Engineer: A tyrosine juts from one of the target's helices, with several antibody side chains gathered around it. The target is a putative toxin-antitoxin system toxin component of the PIN family, from Cytophagales, possibly a single domain of it.

Target: MSKKPRIVIDPNLLASVLIGGRTRTHFYELLEVADQIDICYADELVAEVEALPRHSYFQQKGIDEAITHQFLTLFTSLSLKVFVTSKVKVGRDENDFYLLSLCRDARADYLLTGDPDLLILGGYGQTKILRFPEILELLPDILKTE

Starting antibody Fv: VH: QVQLKESGPGLVAPSQSLSITCTVSGFSVTSDSDNWVRQPPGKGLEWLGMIRHSGRTSYNSALKSRLSISKDNSKSQVFLKMNSLHTDDTARYYCARTFFDYDTYWGQGTTLTVSS VL: DIQMTQSPASLSASVGETVTITCRASGNIGEYVAWYQQKQGKSPQLLVYYAGDLADGVPSRFSGSGSGTQYSLKINSLQPEDFGSYYCQHNYTSVRTFGGGTKLEIK

Analyst: That is target Tyr57. Numbering runs sequentially along each chain. Antibody residues are marked heavy or light, and all others are the target's. Every structure and effect on binding here comes from computation, not experiment.

Engineer: The first variant takes heavy serine 31 to phenylalanine and light serine 94 to arginine. The heavy serine grazes Asn12, and the light one hydrogen-bonds to Asp117. What happens?

Analyst: Predicted binding is about the same, so the start remains the working design. The phenylalanine rests against Asn12, Leu52 and Phe58, and the arginine forms a salt bridge with Asp117, yet these contacts bring no net gain.

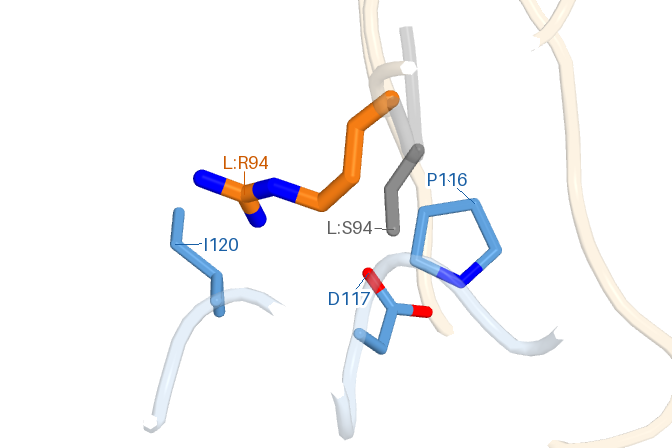
Light serine 94 to arginine near Pro116 and Asp117, with the old side chain gray, the new one orange and target residues blue. Only one of the repeated predictions is pictured each time, with dashes for its possible hydrogen bonds; some don't hold up in repeat predictions, and the text doesn't count them.

Engineer: What about heavy phenylalanine 27 to leucine and heavy threonine 30 to serine? In CDR-H1, the ring lies against Arg54 and the threonine hydrogen-bonds to Glu48.

Analyst: Computed binding holds level, and neither edit is kept. The leucine contacts His55, while the serine bonds to Glu48 and Asn12. Both retain the old chemical character, which may explain the tolerance.

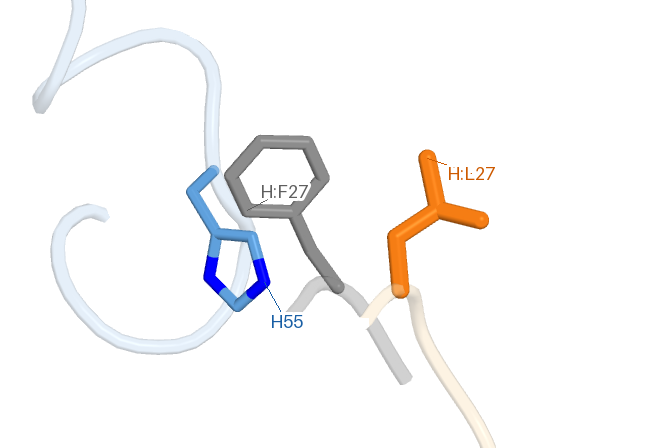
Heavy phenylalanine 27 to leucine beside His55, with the old binder overlaid on the new pose.

Engineer: Next come heavy arginine 56 to histidine and light tyrosine 32 to tryptophan. The arginine touches Phe97 and pairs with Asp115 and Asp117. The tyrosine lies on Arg131 and hydrogen-bonds to it.

Analyst: Predicted binding is far weaker, so the working design stands. The variant has no reliable placement on the target, leaving no contacts to interpret. Either edit could be responsible.

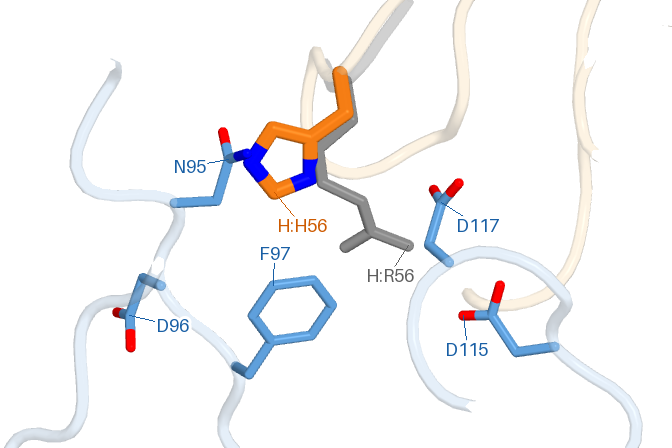
Heavy arginine 56 to histidine, overlaid on the earlier design's pose near Phe97, Asp115 and Asp117.

Engineer: And heavy aspartate 101 to glutamate with light glycine 30 to tyrosine? Neither old residue touches the target consistently.

Analyst: Computed binding goes up, and this becomes the working design. The glutamate reaches Pro116 from CDR-H3. The tyrosine, in CDR-L1, covers Pro133, Glu134 and Glu137 and hydrogen-bonds to the last. Longer side chains plausibly engage unused surface, although light Ser94 loses its bond to Asp117.

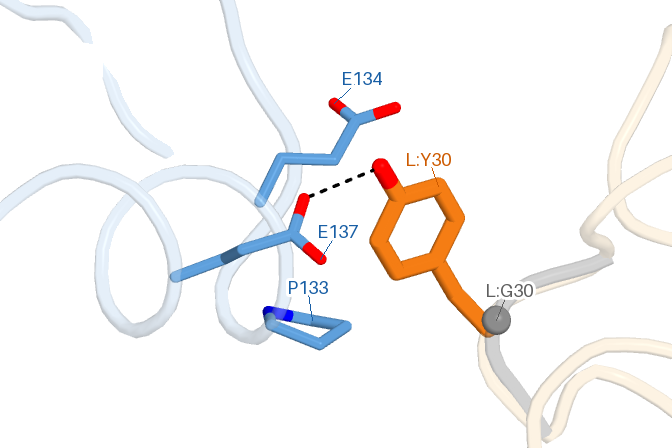
Light glycine 30 to tyrosine near Pro133, Glu134 and Glu137, with the old binder overlaid on the new pose.

Engineer: Now take light glutamate 31 to arginine and light tyrosine 92 to leucine. The glutamate pairs with Arg22. The CDR-L3 tyrosine lies against Arg131 and Glu134, bonding to the first through its backbone and to the second as well.

Analyst: This variant comes out behind in the prediction and is dropped. The new arginine puts positive charge beside Arg22, and the leucine keeps only the backbone bond. Repulsion and lost ring contacts could both contribute.

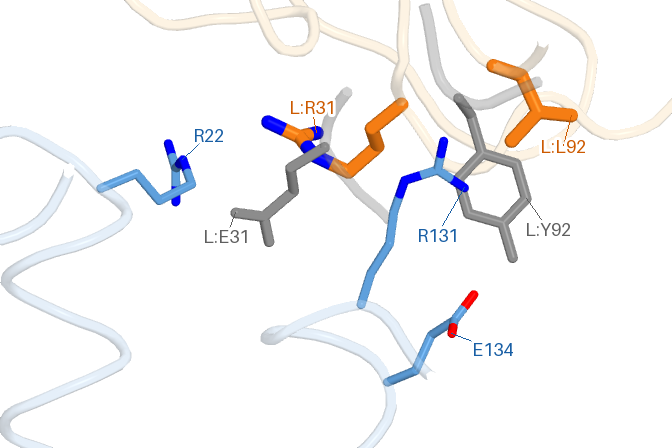
Light tyrosine 92 to leucine and light glutamate 31 to arginine, with Arg22, Arg131 and Glu134.

Engineer: How about heavy phenylalanine 27 to tyrosine, heavy phenylalanine 100 to isoleucine and light tyrosine 92 to glutamine? Heavy Phe27 now touches Ser56, Tyr57 and Gln60. Heavy Phe100 nestles among Asn12, Ala15, Ile19, Tyr57 and Phe58, and light Tyr92 spans Arg131 and Glu134.

Analyst: Predicted binding is probably weaker, so nothing carries forward. The new tyrosine shifts to Arg54, and the glutamine bonds to Arg131 but loses Glu134. The isoleucine only skims its largely hydrophobic pocket, which may need a broad ring to fill it.

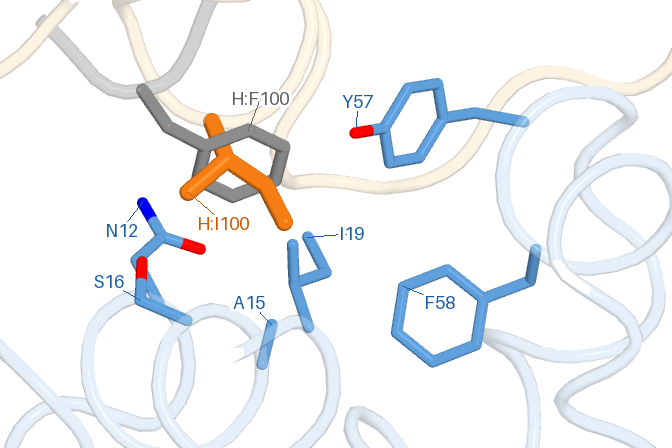
Heavy phenylalanine 100 to isoleucine among Asn12, Ala15, Ile19, Tyr57 and Phe58.

Engineer: What follows from heavy serine 28 to arginine and heavy arginine 52 to lysine? The serine's backbone bonds to His55. The CDR-H2 arginine leans on Pro116 and pairs with Asp117.

Analyst: Computed binding goes down, and both edits are discarded. The backbone bond survives, and the lysine pairs with Asp115 and Asp117 but leaves Pro116. Arginine's flat end may fit better there, though the contacts do not clearly explain the decline.

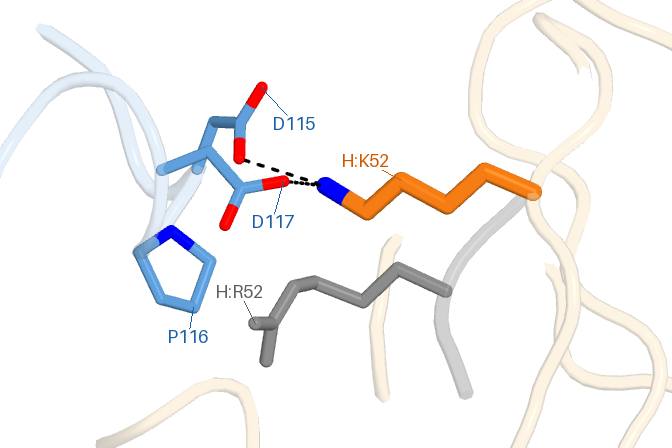
Heavy arginine 52 to lysine beside Asp115, Pro116 and Asp117.

Engineer: Then there is heavy arginine 56 to asparagine with light serine 94 to alanine. The arginine pairs with Asp117 while sitting near Arg92, and the serine just brushes Pro116.

Analyst: The variant is predicted to bind more tightly and takes over as the working design. The asparagine hydrogen-bonds to Asp117, and the alanine still only brushes Pro116. A neutral side chain may satisfy Asp117 without repelling Arg92. Heavy Glu101 also gains a salt bridge with Arg131.

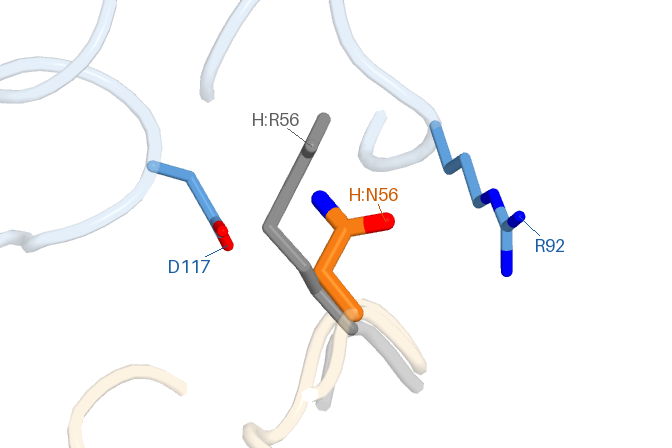
Heavy arginine 56 to asparagine between Arg92 and Asp117.

Engineer: Consider heavy threonine 30 to valine, heavy serine 54 to asparagine and heavy asparagine 56 to glutamate. The threonine now hydrogen-bonds to Asn12, and the other two to Asp117.

Analyst: Computed binding falls sharply, leaving the working design in place. The valine, lacking a hydroxyl, loses contact, while heavy Asn54 keeps the bond. The glutamate pairs with Arg92 but brings negative charge close to Asp117, a likely cost.

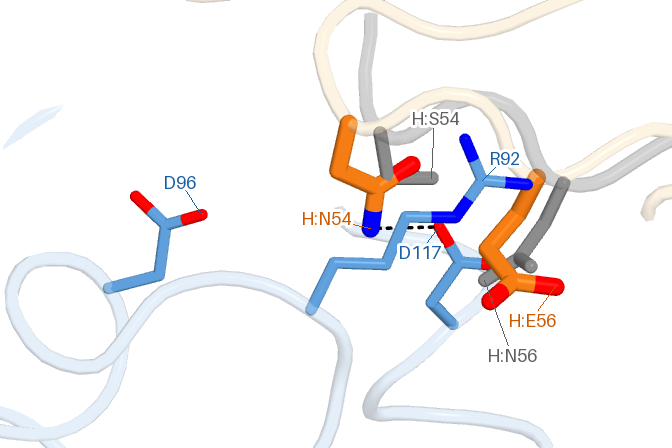
Heavy asparagine 56 to glutamate and heavy serine 54 to asparagine, near Arg92, Asp96 and Asp117.

Engineer: What of heavy serine 31 to glycine, heavy serine 54 to asparagine and heavy asparagine 56 to arginine? The first rests on Asn12, and the others bond to Asp117.

Analyst: This lands far behind in the prediction and is set aside. The glycine hardly reaches Asn12. The arginine pairs with Asp117 but crowds the like-charged Arg92, so either charge seems to meet an opponent here. Heavy Asn54 keeps its bond, but it appears in both of these variants and may share the blame.

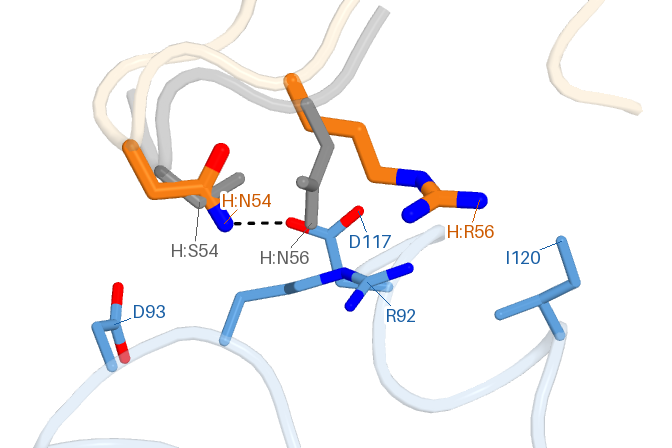
Heavy asparagine 56 to arginine and heavy serine 54 to asparagine, near Arg92, Asp93 and Asp117.

Engineer: Suppose we take heavy phenylalanine 27 to tyrosine and heavy phenylalanine 99 to tryptophan. Both rings touch Tyr57, and the first also touches Ser56.

Analyst: Predicted binding is much weaker, and the phenylalanines stay. The tyrosine leaves both partners and only grazes His55, while the tryptophan still meets Tyr57. Larger rings may fit poorly around that residue.

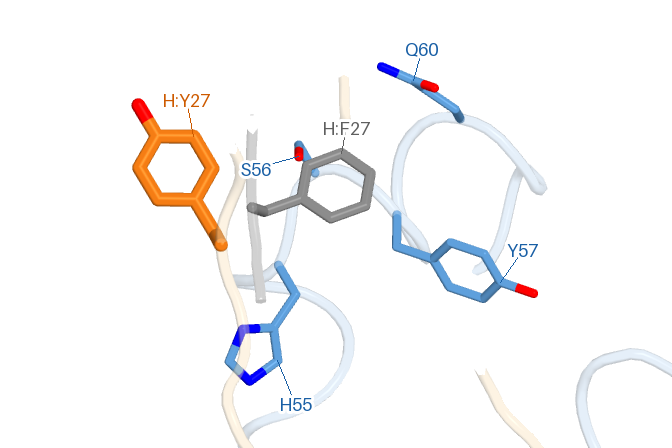
Heavy phenylalanine 27 to tyrosine near His55, Ser56, Tyr57 and Gln60.

Engineer: Another variant has heavy serine 31 to asparagine, heavy phenylalanine 100 to tyrosine and heavy tyrosine 102 to alanine. The serine rests on Asn12, the phenylalanine fills its pocket, and the tyrosine now only skims Ile19 and Tyr57.

Analyst: Predicted binding is stronger, making this the working design. The asparagine and new tyrosine keep their predecessors' partners, and the alanine has no lasting contact. Light Tyr50 gains contacts with Thr23 and His26, but it reaches His26 in the previous two variants too, so the contacts leave the improvement unexplained.

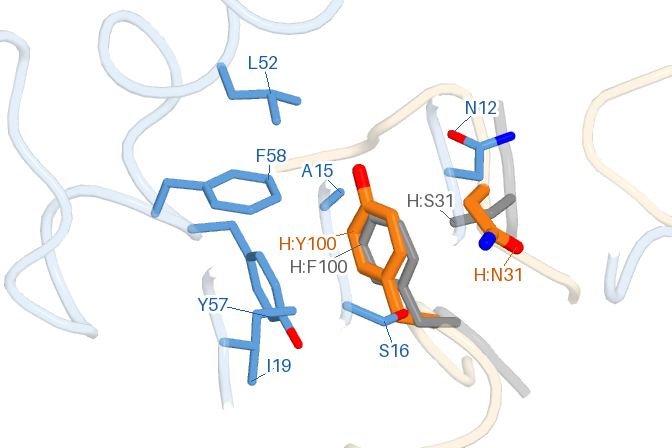
Heavy phenylalanine 100 to tyrosine and heavy serine 31 to asparagine, near Asn12, Ile19, Tyr57 and Phe58.

Engineer: What about light tyrosine 30 to alanine and light tyrosine 92 to alanine? Together the tyrosines cover Arg131, Pro133, Glu134 and Glu137, hydrogen-bonding to both glutamates.

Analyst: The variant is predicted to bind more weakly, so both tyrosines remain. Light Ala30 touches Arg131 and Glu134, and light Ala92 retains just its backbone bond. A methyl group offers neither a broad face nor a hydroxyl, which likely matters on this helix.

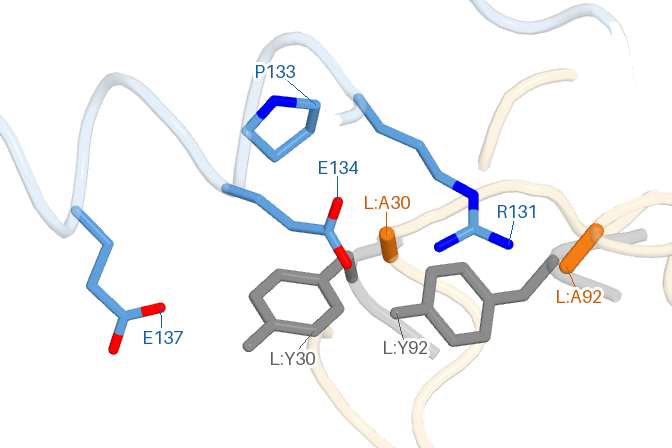
Light tyrosine 30 to alanine and light tyrosine 92 to alanine, with Arg131, Pro133, Glu134 and Glu137.

Engineer: And heavy asparagine 31 to glycine, heavy asparagine 56 to lysine and heavy tyrosine 100 to phenylalanine? The first touches Asn12, the second now bonds to both Arg92 and Asp117, and the third occupies the pocket.

Analyst: Computed binding goes down, and the working design is unchanged. The phenylalanine keeps the pocket contacts, but the glycine nearly loses Asn12, and the lysine touches Asp117 without either hydrogen bond. An amide can both donate and accept, which plausibly suits that gap better.

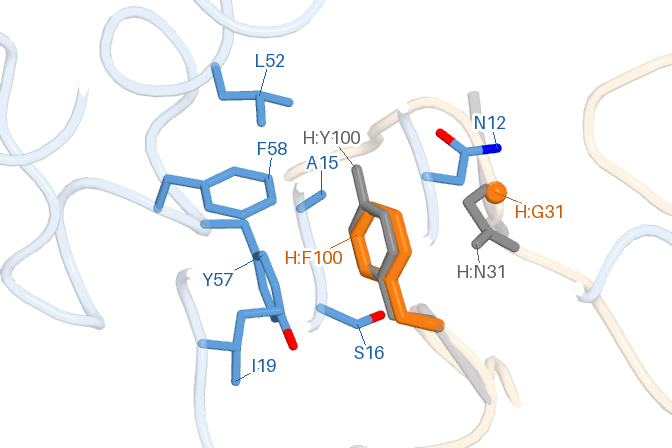
Heavy tyrosine 100 to phenylalanine and heavy asparagine 31 to glycine, near Asn12, Ile19, Tyr57 and Phe58.

Engineer: What happens with heavy aspartate 103 to methionine and light aspartate 56 to asparagine? Both aspartates pair with Lys61, and the heavy one also hydrogen-bonds to Tyr57.

Analyst: Predicted binding drops steeply, and neither edit is adopted. The methionine makes no stable contact, while the asparagine hydrogen-bonds to Lys61. Losing both salt bridges is a likely cause, and heavy Tyr100 also slips off Tyr57.

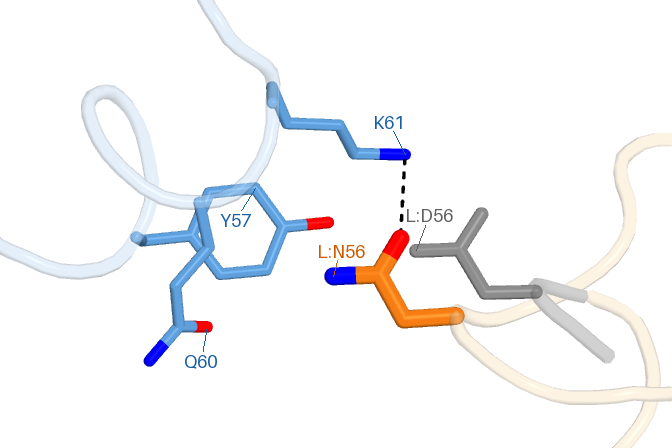
Light aspartate 56 to asparagine near Tyr57, Gln60 and Lys61.

Engineer: Which design is best overall?

Analyst: The working design, with new heavy Asn31, Asn56, Tyr100, Glu101 and Ala102 and new light Tyr30 and Ala94. It is predicted to bind far more tightly than the start, with a confidently modelled interface.

Final Fv: VH: QVQLKESGPGLVAPSQSLSITCTVSGFSVTNDSDNWVRQPPGKGLEWLGMIRHSGNTSYNSALKSRLSISKDNSKSQVFLKMNSLHTDDTARYYCARTFYEADTYWGQGTTLTVSS VL: DIQMTQSPASLSASVGETVTITCRASGNIYEYVAWYQQKQGKSPQLLVYYAGDLADGVPSRFSGSGSGTQYSLKINSLQPEDFGSYYCQHNYTAVRTFGGGTKLEIK

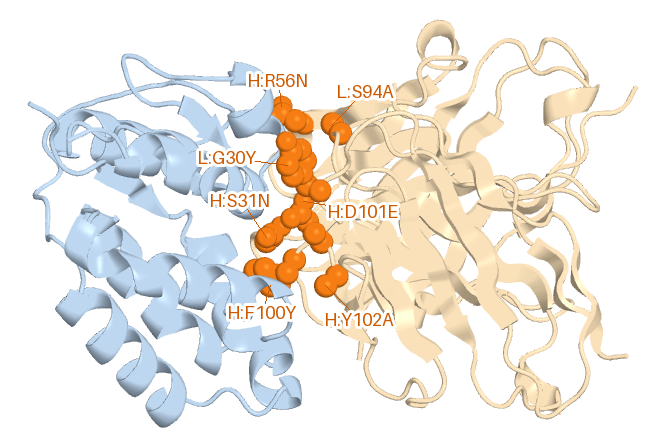
The final complex, with the target pale blue, the binder pale orange and side chains that differ from the start as orange spheres.

Engineer: So what does this target want from a binder?

Analyst: Since edits come in groups, individual roles are inferred. The predictions favor phenylalanines at heavy 27 and 99 against Tyr57, and an aromatic ring at heavy 100 in the adjoining pocket. They favor tyrosines at light 30 and 92 along the stretch from Arg131 to Glu137, with light Tyr32 and Tyr50 adding contact.

Acids suit the basic residues: heavy Asp103 and light Asp56 at Lys61, light Glu31 at Arg22, and heavy Glu101 at Arg131. Around Asp117, the preferred set is heavy Arg52, Ser54 and a neutral Asn56 that also bonds to Arg92.

The predictions argue against a charge at heavy 56, glycine at heavy 31, positive charge facing Arg22, stripping the acids from Lys61, enlarging the two phenylalanines, or trimming the rings that cover the pocket and the acidic helix.